Student: The target is a P27 family phage terminase small subunit: MTKPEKTKEYKALRSAMLESLEARGMVEEPYTDKVREYMNFWCQLKRLEADVAERGVSVMDAKRGMPVENRSVSLAVQVSRQMLAIYTALGFKDEPSQGGGDDEL

The starting antibody Fv is: VH: EVQLVESGAEVKKPGSSVKVSCKASGYLFSFYAMHWVRQAPGQGLEWMGGILPILDLLYYAQKFQGRVTITADESTSTAYMELSSLRSEDTAVYYCARDNMDIPGAMDVWGQGTTVTVSS VL: QSALTQPASVSGSLGQSVTISCTGTSSNPVGYLGVSWYQQHPGKAPNLMIYESTRASGVSNRFSGSKSGNTASLTISGLQAEDEADYYCSSNPDLLRVVFGGGTKLTVL

The two are predicted to dock like this:
């Protein structure tokens, strides 16, 4: 898997967020720190999404001999909730740039 | 104001497919799961599946596995549910519903429902 | 067949209280991740009333939810004519998966 922070998608999203904040005069460290935090969660989310794509939403619990939810699902939902909280606190009203969907073109 | 507006009623023949749309507004669409729930005449609610767009995370009820396809278009804030190989027992009202994303979550906003009638 | 069992109907008189039960099984326990309650009037979409012990926005404090063992309960106090509706419980076996009870018709006498 390509490291999430090295993708065109990562760079575009980070730049879009910083440019929006600059247009509103929000250029101080607390605001840029929040963008960094959001982008760190975005990277974590991409890794969790990749694990779910590879192993599925359910995995076999060898100890119990029964399927259980893949823990990456629950962690990804929690990360997504943190990302929403940051995005909202920074005053964004529009959907984030395409972070979860791919365009093969 | 959070709203979910579904596509209009459909009349279908057995063996065909139906695709229902659910246009969302008033919230950050990608961060909230969207569920599909149907209700046959005089019957109870039946969960069909859901999608969390930001994760491209899909869940289907076992009963519908293989016949249902759920998608989302983040650019238009629209979710879709397609049910194939229709039978008369698929006659129902089909709802979309937003998950509030609490842990555990609940369906806090519902579409108006789309009536799908399957008849010869 | 529903994994959550509700009585098919309950009734109560105006001004009284009524309780609607929602019982799981040993293999499908009630509310492992959560139990929610929905009200549905004829011809209308369902409406979220309670999730866990929290009332949804705008829901009267006459509605309350509780859980004991493998049974969740919705209690409606001070019954009013408008409370006559179908009521569904749901649970979450996984974070995003949902299971509904069979529904209970409440009649207000």
């Amino acid at each position: 898997m390509t490291k999430p922070e090295k993708t065109k998608e990562y760079k575009a999203l980070r730049s879009a967020m910083l440019e929006s904040l600059e247009a509103r005069g929000m250029v101080e460290e607390p605001y840029t720190d929040k963008v960094r935090e959001y982008m760190n969660f975005w990277c974590q989310l991409k890794r969790l999404e990749a694990d779910v794509a590879e192993r599925g939403v359910s995995v076999m619990d060898a100890k119990r001999g029964m399927p259980v939810e893949n823990r990456s699902v629950s962690l990804a939902v929690q990360v997504s909730r943190q990302m929403l909280a940051i995005y909202t606190a920074l005053g964004f009203k529009d959907e984030p740039s395409q972070g979860g969907g791919d365009d093969e073109l | 104001e959070v709203q979910l507006v579904e596509s209009g009623a459909e009349v279908k023949k057995p063996g065909s497919s139906v695709k229902v749309s659910c246009k969302a507004s008033g919230y950050l669409f990608s961060f909230y799961a969207m569920h599909w729930v149907r209700q046959a005449p005089g019957q109870g609610l039946e969960w069909m599946g859901g999608i969390l767009p930001i994760l491209d995370l899909l869940y289907y009820a076992q009963k519908f596995q293989g016949r249902v396809t759920i998608t989302a278009d983040e650019s238009t804030s629209t979710a879709y549910m397609e049910l194939s190989s229709l039978r008369s027992e698929d006659t129902a009202v089909y709802y979309c519903a937003r998950d509030n994303m609490d842990i555990p979550g609940a369906m806090d906003v519902w579409g108006q429902g789309t009536t799908v009638t399957v008849s010869s | 067949q529903s994994a959550l069992t509700q009585p098919a109907s309950v009734s109560g008189s105006l001004g009284q209280s009524v309780t609607i039960s929602c019982t799981g099984t040993s293999s499908n326990p009630v509310g492992y991740l959560g139990v929610s309650w929905y009200q549905q009037h004829p011809g209308k979409a369902p409406n979220l009333m309670i999730y866990e012990s929290t009332r949804a926005s705008g829901v009267s404090n006459r509605f309350s939810g509780s859980k004991s063992g493998n049974t969740a309960s919705l209690t409606i106090s001070g019954l009013q004519a408008e409370d006559e509706a179908d009521y569904y419980c749901s649970s979450n076996p996984d974070l995003l998966r949902v299971v509904f009870g069979g529904g209970t018709k409440l009649t207000v006498l």

What does the site look like?

Tutor: It is largely helical, with hydrophobic target residues such as L45, V73, A76, M83 and L84 among charged E49, E69 and R81, plus a loop carrying E95. Binder residues are marked HC or LC for heavy or light chain, unmarked residues are the target's, and numbering is sequential along each chain. All structures and binding outcomes here are computed, not measured. Each round is compared with the reference, the best design so far.

Student: HC F31 contacts M83, L84 and P96, while HC L55 contacts L45, A76 and V77. Is HC F31L/L55K worth pursuing?

Tutor: No, predicted binding is far worse, and no reliable pose emerges. Losing the ring or putting charge on a hydrophobic patch could each be responsible.

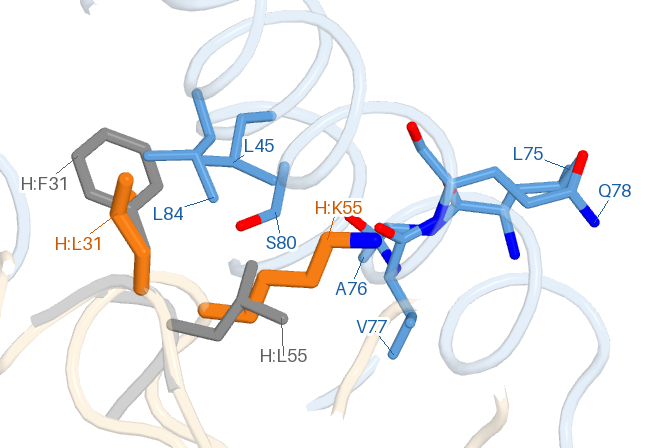
HC F31L/L55K is overlaid on the earlier pose near L45, A76 and L84, with old side chains gray, new ones orange and target residues blue. Dashes in these pictures mark polar contacts in a single prediction; the text counts only contacts that most of the models share.

Student: Might HC F31Y alone, at that same M83 and L84 patch, bind more poorly?

Tutor: Yes, much poorer binding is expected. The pose is uncertain, but the patch may have no place for an added hydroxyl.

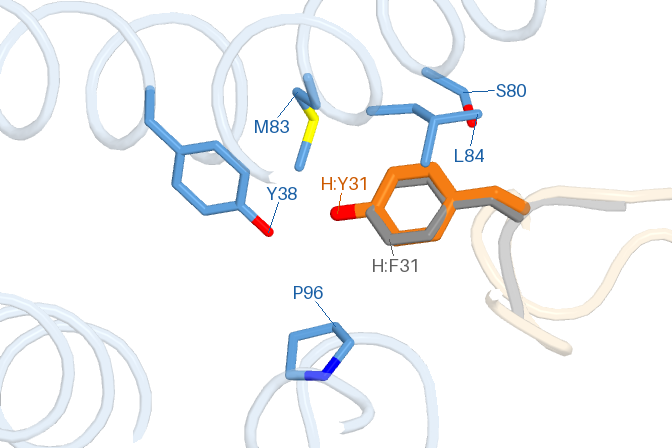
HC F31Y is overlaid on the earlier pose near M83, L84 and P96.

Student: HC L55V shortens the CDR-H2 leucine lying against L45, A76 and V77. Is it an upgrade?

Tutor: Yes, a predicted upgrade, and the new reference. Valine keeps L45 and A76 and trades V77 for E49, while HC L57 gains V52. The compact side chain probably lets the loop settle better.

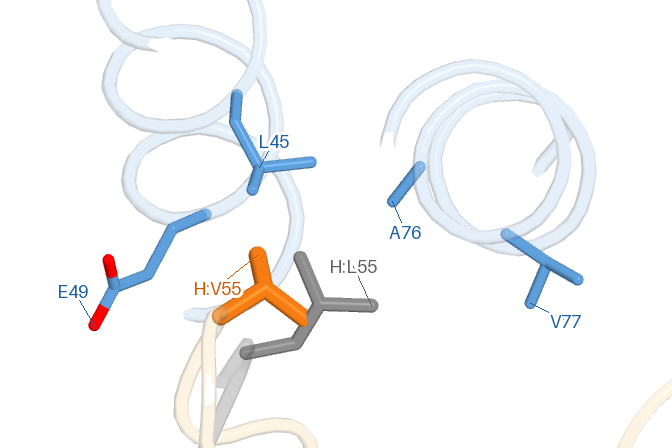
HC L55V is shown with L45, E49, A76 and V77.

Student: HC L57 now touches V52 and V73. What verdict would you give HC L57M?

Tutor: Unfavourable; modelled binding drops sharply. Methionine keeps both and adds A76, but HC I103 loses R81. A flexible chain may fit less snugly than branched leucine, despite reaching further.

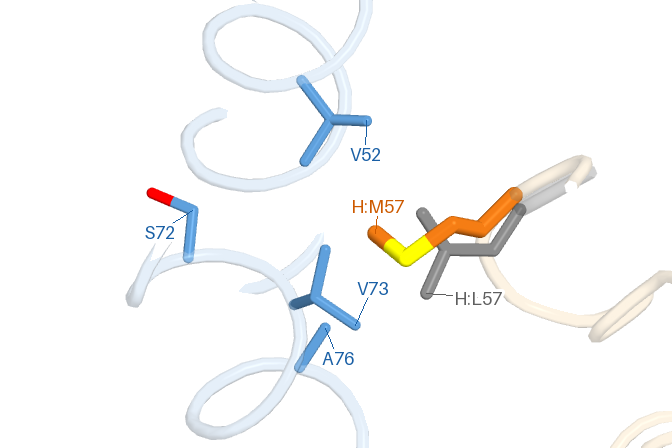
HC L57M is shown with V52, V73 and A76.

Student: HC F29 makes a backbone hydrogen bond to E95. Claim: HC F29I beats the reference. Agree or disagree?

Tutor: Disagree; it is predicted to bind worse. The bond survives and new contacts include an HC D102 salt bridge to R81, but HC F31 loses Y87 and HC I103 loses R81. These mixed changes offer no clear explanation.

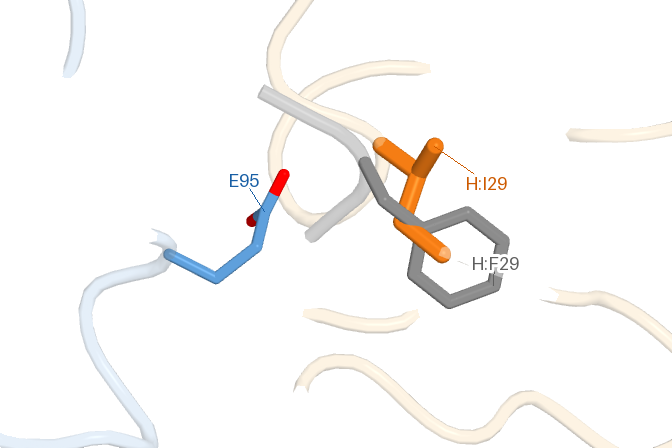
HC F29I is shown with E95.

Student: HC D56 sits near E49, and LC D94 against E69. How does binding shift with HC D56N/LC D94Y?

Tutor: Upward, in the prediction, making this the reference. The asparagine grazes E49, the tyrosine rests on E69, and HC D102 gains a salt bridge to R81. Relieving repulsion between acids plausibly helps, though neither mutation can be credited alone.

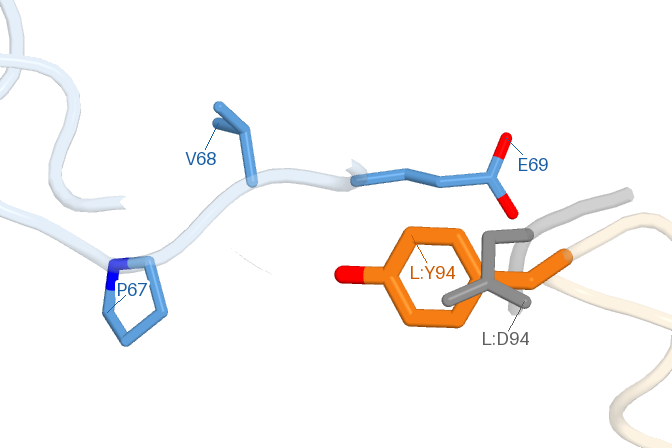
LC D94Y is shown with P67, V68 and E69.

Student: HC D102 pairs with R81, while LC L95 touches S74 and V77 and has a backbone hydrogen bond to E69. Is HC D102F/LC L95A worth pursuing?

Tutor: No, it is expected to bind far worse. There is no dependable pose, but removing the charge, the leucine's bulk, or both could explain it.

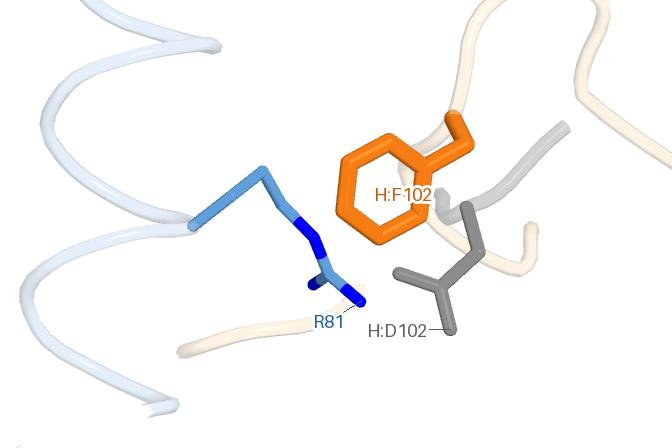
HC D102F is overlaid on the earlier pose beside R81.

Student: LC Y94 rests on E69. Might LC Y94G bind more poorly?

Tutor: Yes, poorer binding is expected. Glycine hardly reaches E69, and the losses elsewhere include the R81 salt bridge. This suggests tyrosine offers packing or loop stability beyond simply being uncharged.

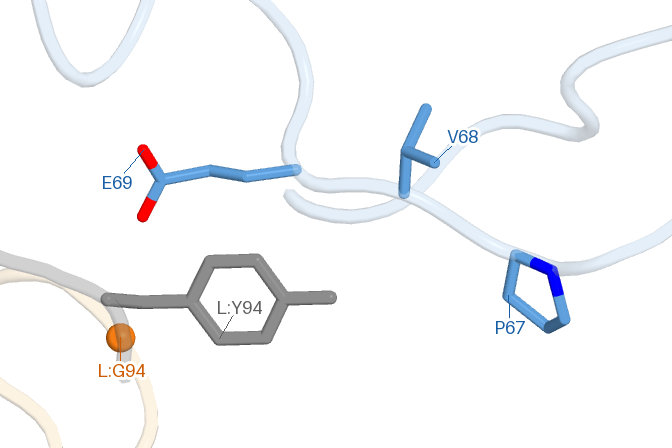
LC Y94G is shown with P67, V68 and E69.

Student: HC D102W replaces the CDR-H3 acid paired with R81. Is that an upgrade?

Tutor: No, a large predicted downgrade. The binder adopts a different pose, with tryptophan against L45, S80, M83 and L84. That hydrophobic packing apparently cannot replace the original arrangement.

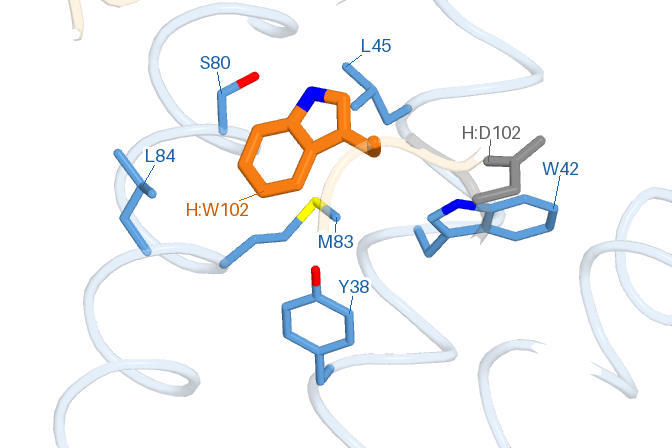
HC D102W is shown near L45, S80, M83 and L84, with the old binder overlaid on the new pose.

Student: HC Y59 leans on target V57. What is your verdict on HC Y59K?

Tutor: Unfavourable; computed binding falls steeply, with no trustworthy pose. Lysine is presumably a poor substitute for a ring against valine.

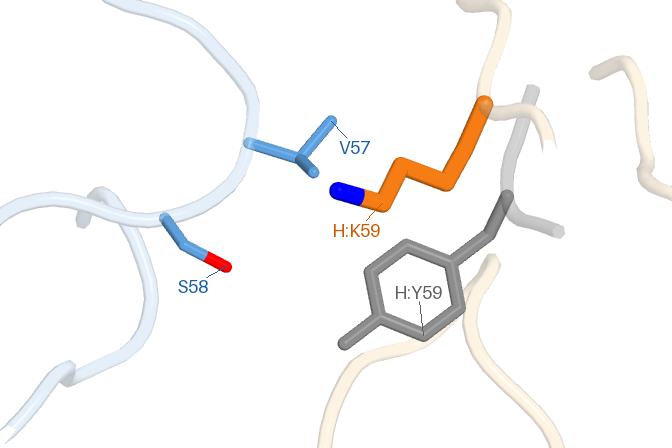
HC Y59K is shown with target V57 and S58.

Student: HC L52 brushes V77 and S80, and LC Y94 contacts E69. Claim: HC L52V/LC Y94L binds better. Agree?

Tutor: Disagree; predicted binding is far worse. LC L94 still meets E69, but HC V52 makes no lasting contact and the R81 salt bridge disappears. Either mutation could be responsible.

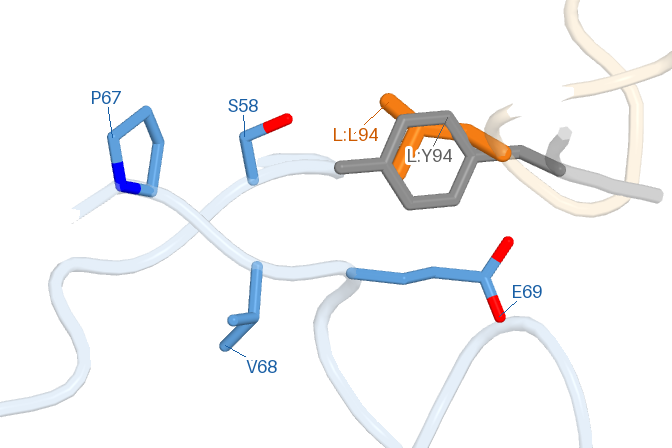
LC Y94L is shown with P67, V68 and E69.

Student: HC L28 touches L84, Y87 and target D94, while HC F31 touches M83, L84, Y87 and P96. How does binding shift with HC L28I/F31L?

Tutor: Sharply downward in the prediction, leaving no credible pose. CDR-H1 may need these particular shapes around L84, although the two effects cannot be separated.

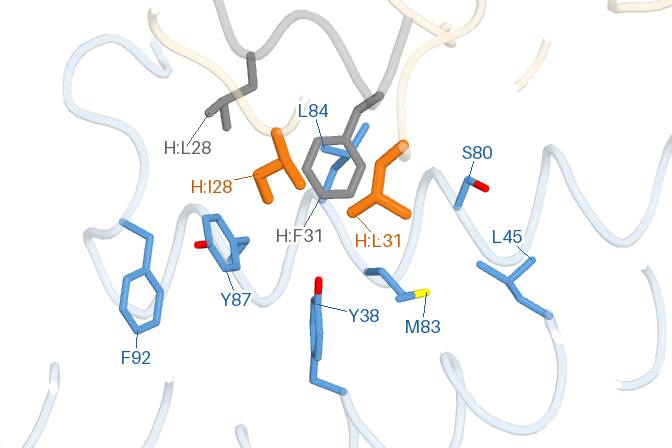
HC L28I/F31L is shown with M83, L84 and Y87.

Student: HC V55 contacts L45, E49 and A76. Is the reversion HC V55L worth pursuing?

Tutor: No, modelled binding is much worse. Leucine keeps L45 and A76 but loses E49, and framework HC S75 loses its backbone hydrogen bond to Q98. Again, the shorter side chain seems to seat better.

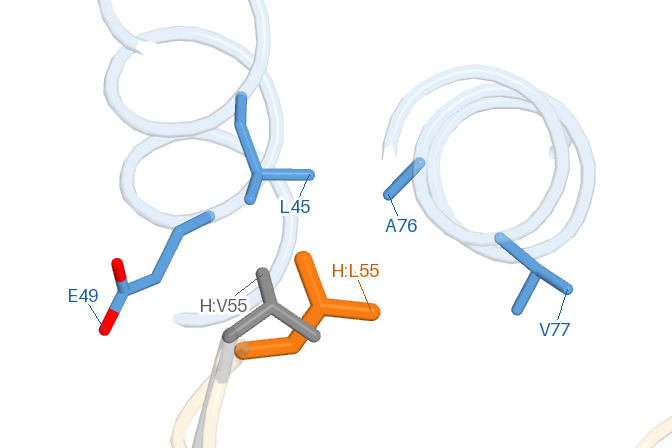
HC V55L is shown with L45, E49, A76 and V77.

Student: HC D102S puts a small polar residue in place of R81's partner. Might it bind more poorly?

Tutor: Yes, far poorer binding is expected. Serine has no stable target contact, and the Q98 bond goes too. Since serine adds no bulk, the missing charge probably matters.

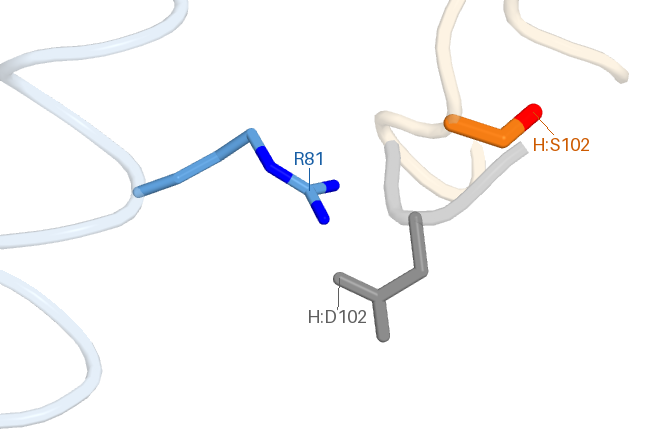
HC D102S is shown with R81.

Student: Is HC D102Y, at that same salt bridge, an upgrade?

Tutor: No, a major predicted downgrade. Tyrosine only skims R81 and L84, the pose shifts, and CDR-H1 loses its backbone hydrogen bonds to E95. A hydroxyl on a ring seems no substitute for the carboxylate.

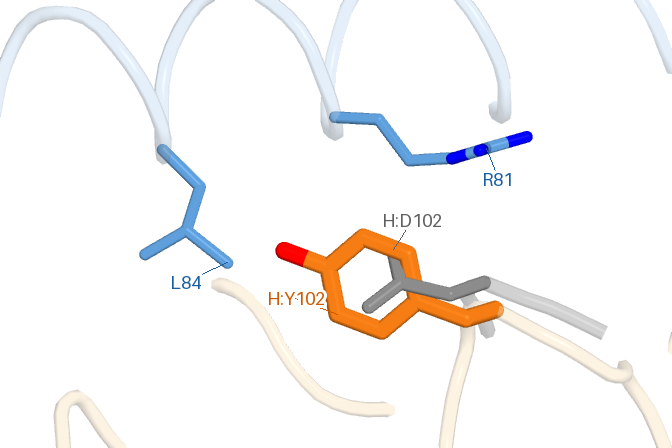
HC D102Y is shown with R81 and L84.

Student: HC V55T keeps valine's shape beside L45, E49 and A76. Your verdict?

Tutor: Unfavourable; computed binding goes down a long way. Threonine retains only L45, and HC F29 and HC S30 lose their hydrogen bonds to E95. The position appears to need hydrophobicity as well as compactness.

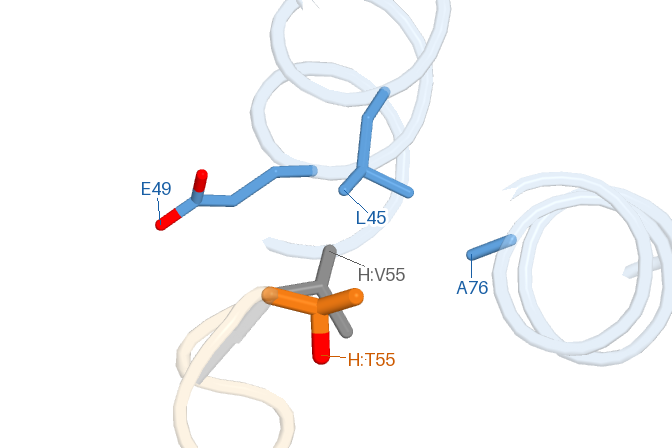
HC V55T is shown with L45, E49 and A76.

Student: HC L52 lightly contacts V77 and S80. Claim: HC L52T beats the reference. Agree or disagree?

Tutor: Disagree; it is predicted to bind far worse. Threonine makes no persistent target contact. So small a loss hardly explains the drop; perhaps leucine also supports the loop's shape.

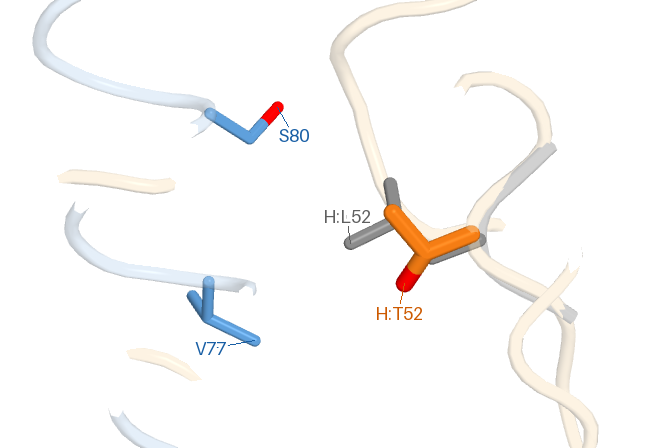
HC L52T is shown with V77 and S80.

Student: Which design is best overall?

Tutor: The one carrying HC L55V/D56N and LC D94Y. It is predicted to bind far better than the start, with moderate confidence in its interface. Its sequence is: VH: EVQLVESGAEVKKPGSSVKVSCKASGYLFSFYAMHWVRQAPGQGLEWMGGILPIVNLLYYAQKFQGRVTITADESTSTAYMELSSLRSEDTAVYYCARDNMDIPGAMDVWGQGTTVTVSS VL: QSALTQPASVSGSLGQSVTISCTGTSSNPVGYLGVSWYQQHPGKAPNLMIYESTRASGVSNRFSGSKSGNTASLTISGLQAEDEADYYCSSNPYLLRVVFGGGTKLTVL

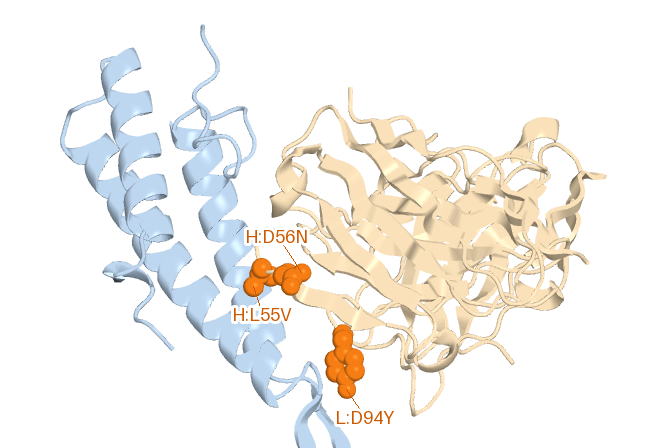
The whole complex shows the target in pale blue and the binder in pale orange, with HC L55V/D56N and LC D94Y as orange spheres.

Student: What does this target want from a binder?

Tutor: The predictions favour closely fitted hydrophobic side chains on its helices: HC L28 and HC F31 around L84, compact HC V55 at L45 and A76, and HC L57 at V52 and V73. They also favour keeping HC L52, aromatic HC Y59 and the CDR-H1 hydrogen bonds to E95. LC L95 covers S74 and V77, though its contribution, like that of HC L28, is never isolated.

Among the charges, they favour acidic HC D102 opposite R81 and, taken together, neutral HC N56 and LC Y94 opposite E49 and E69. They disfavour added polarity in the hydrophobic patches, longer side chains at HC 55 or HC 57, and trading the salt bridge for aromatic bulk.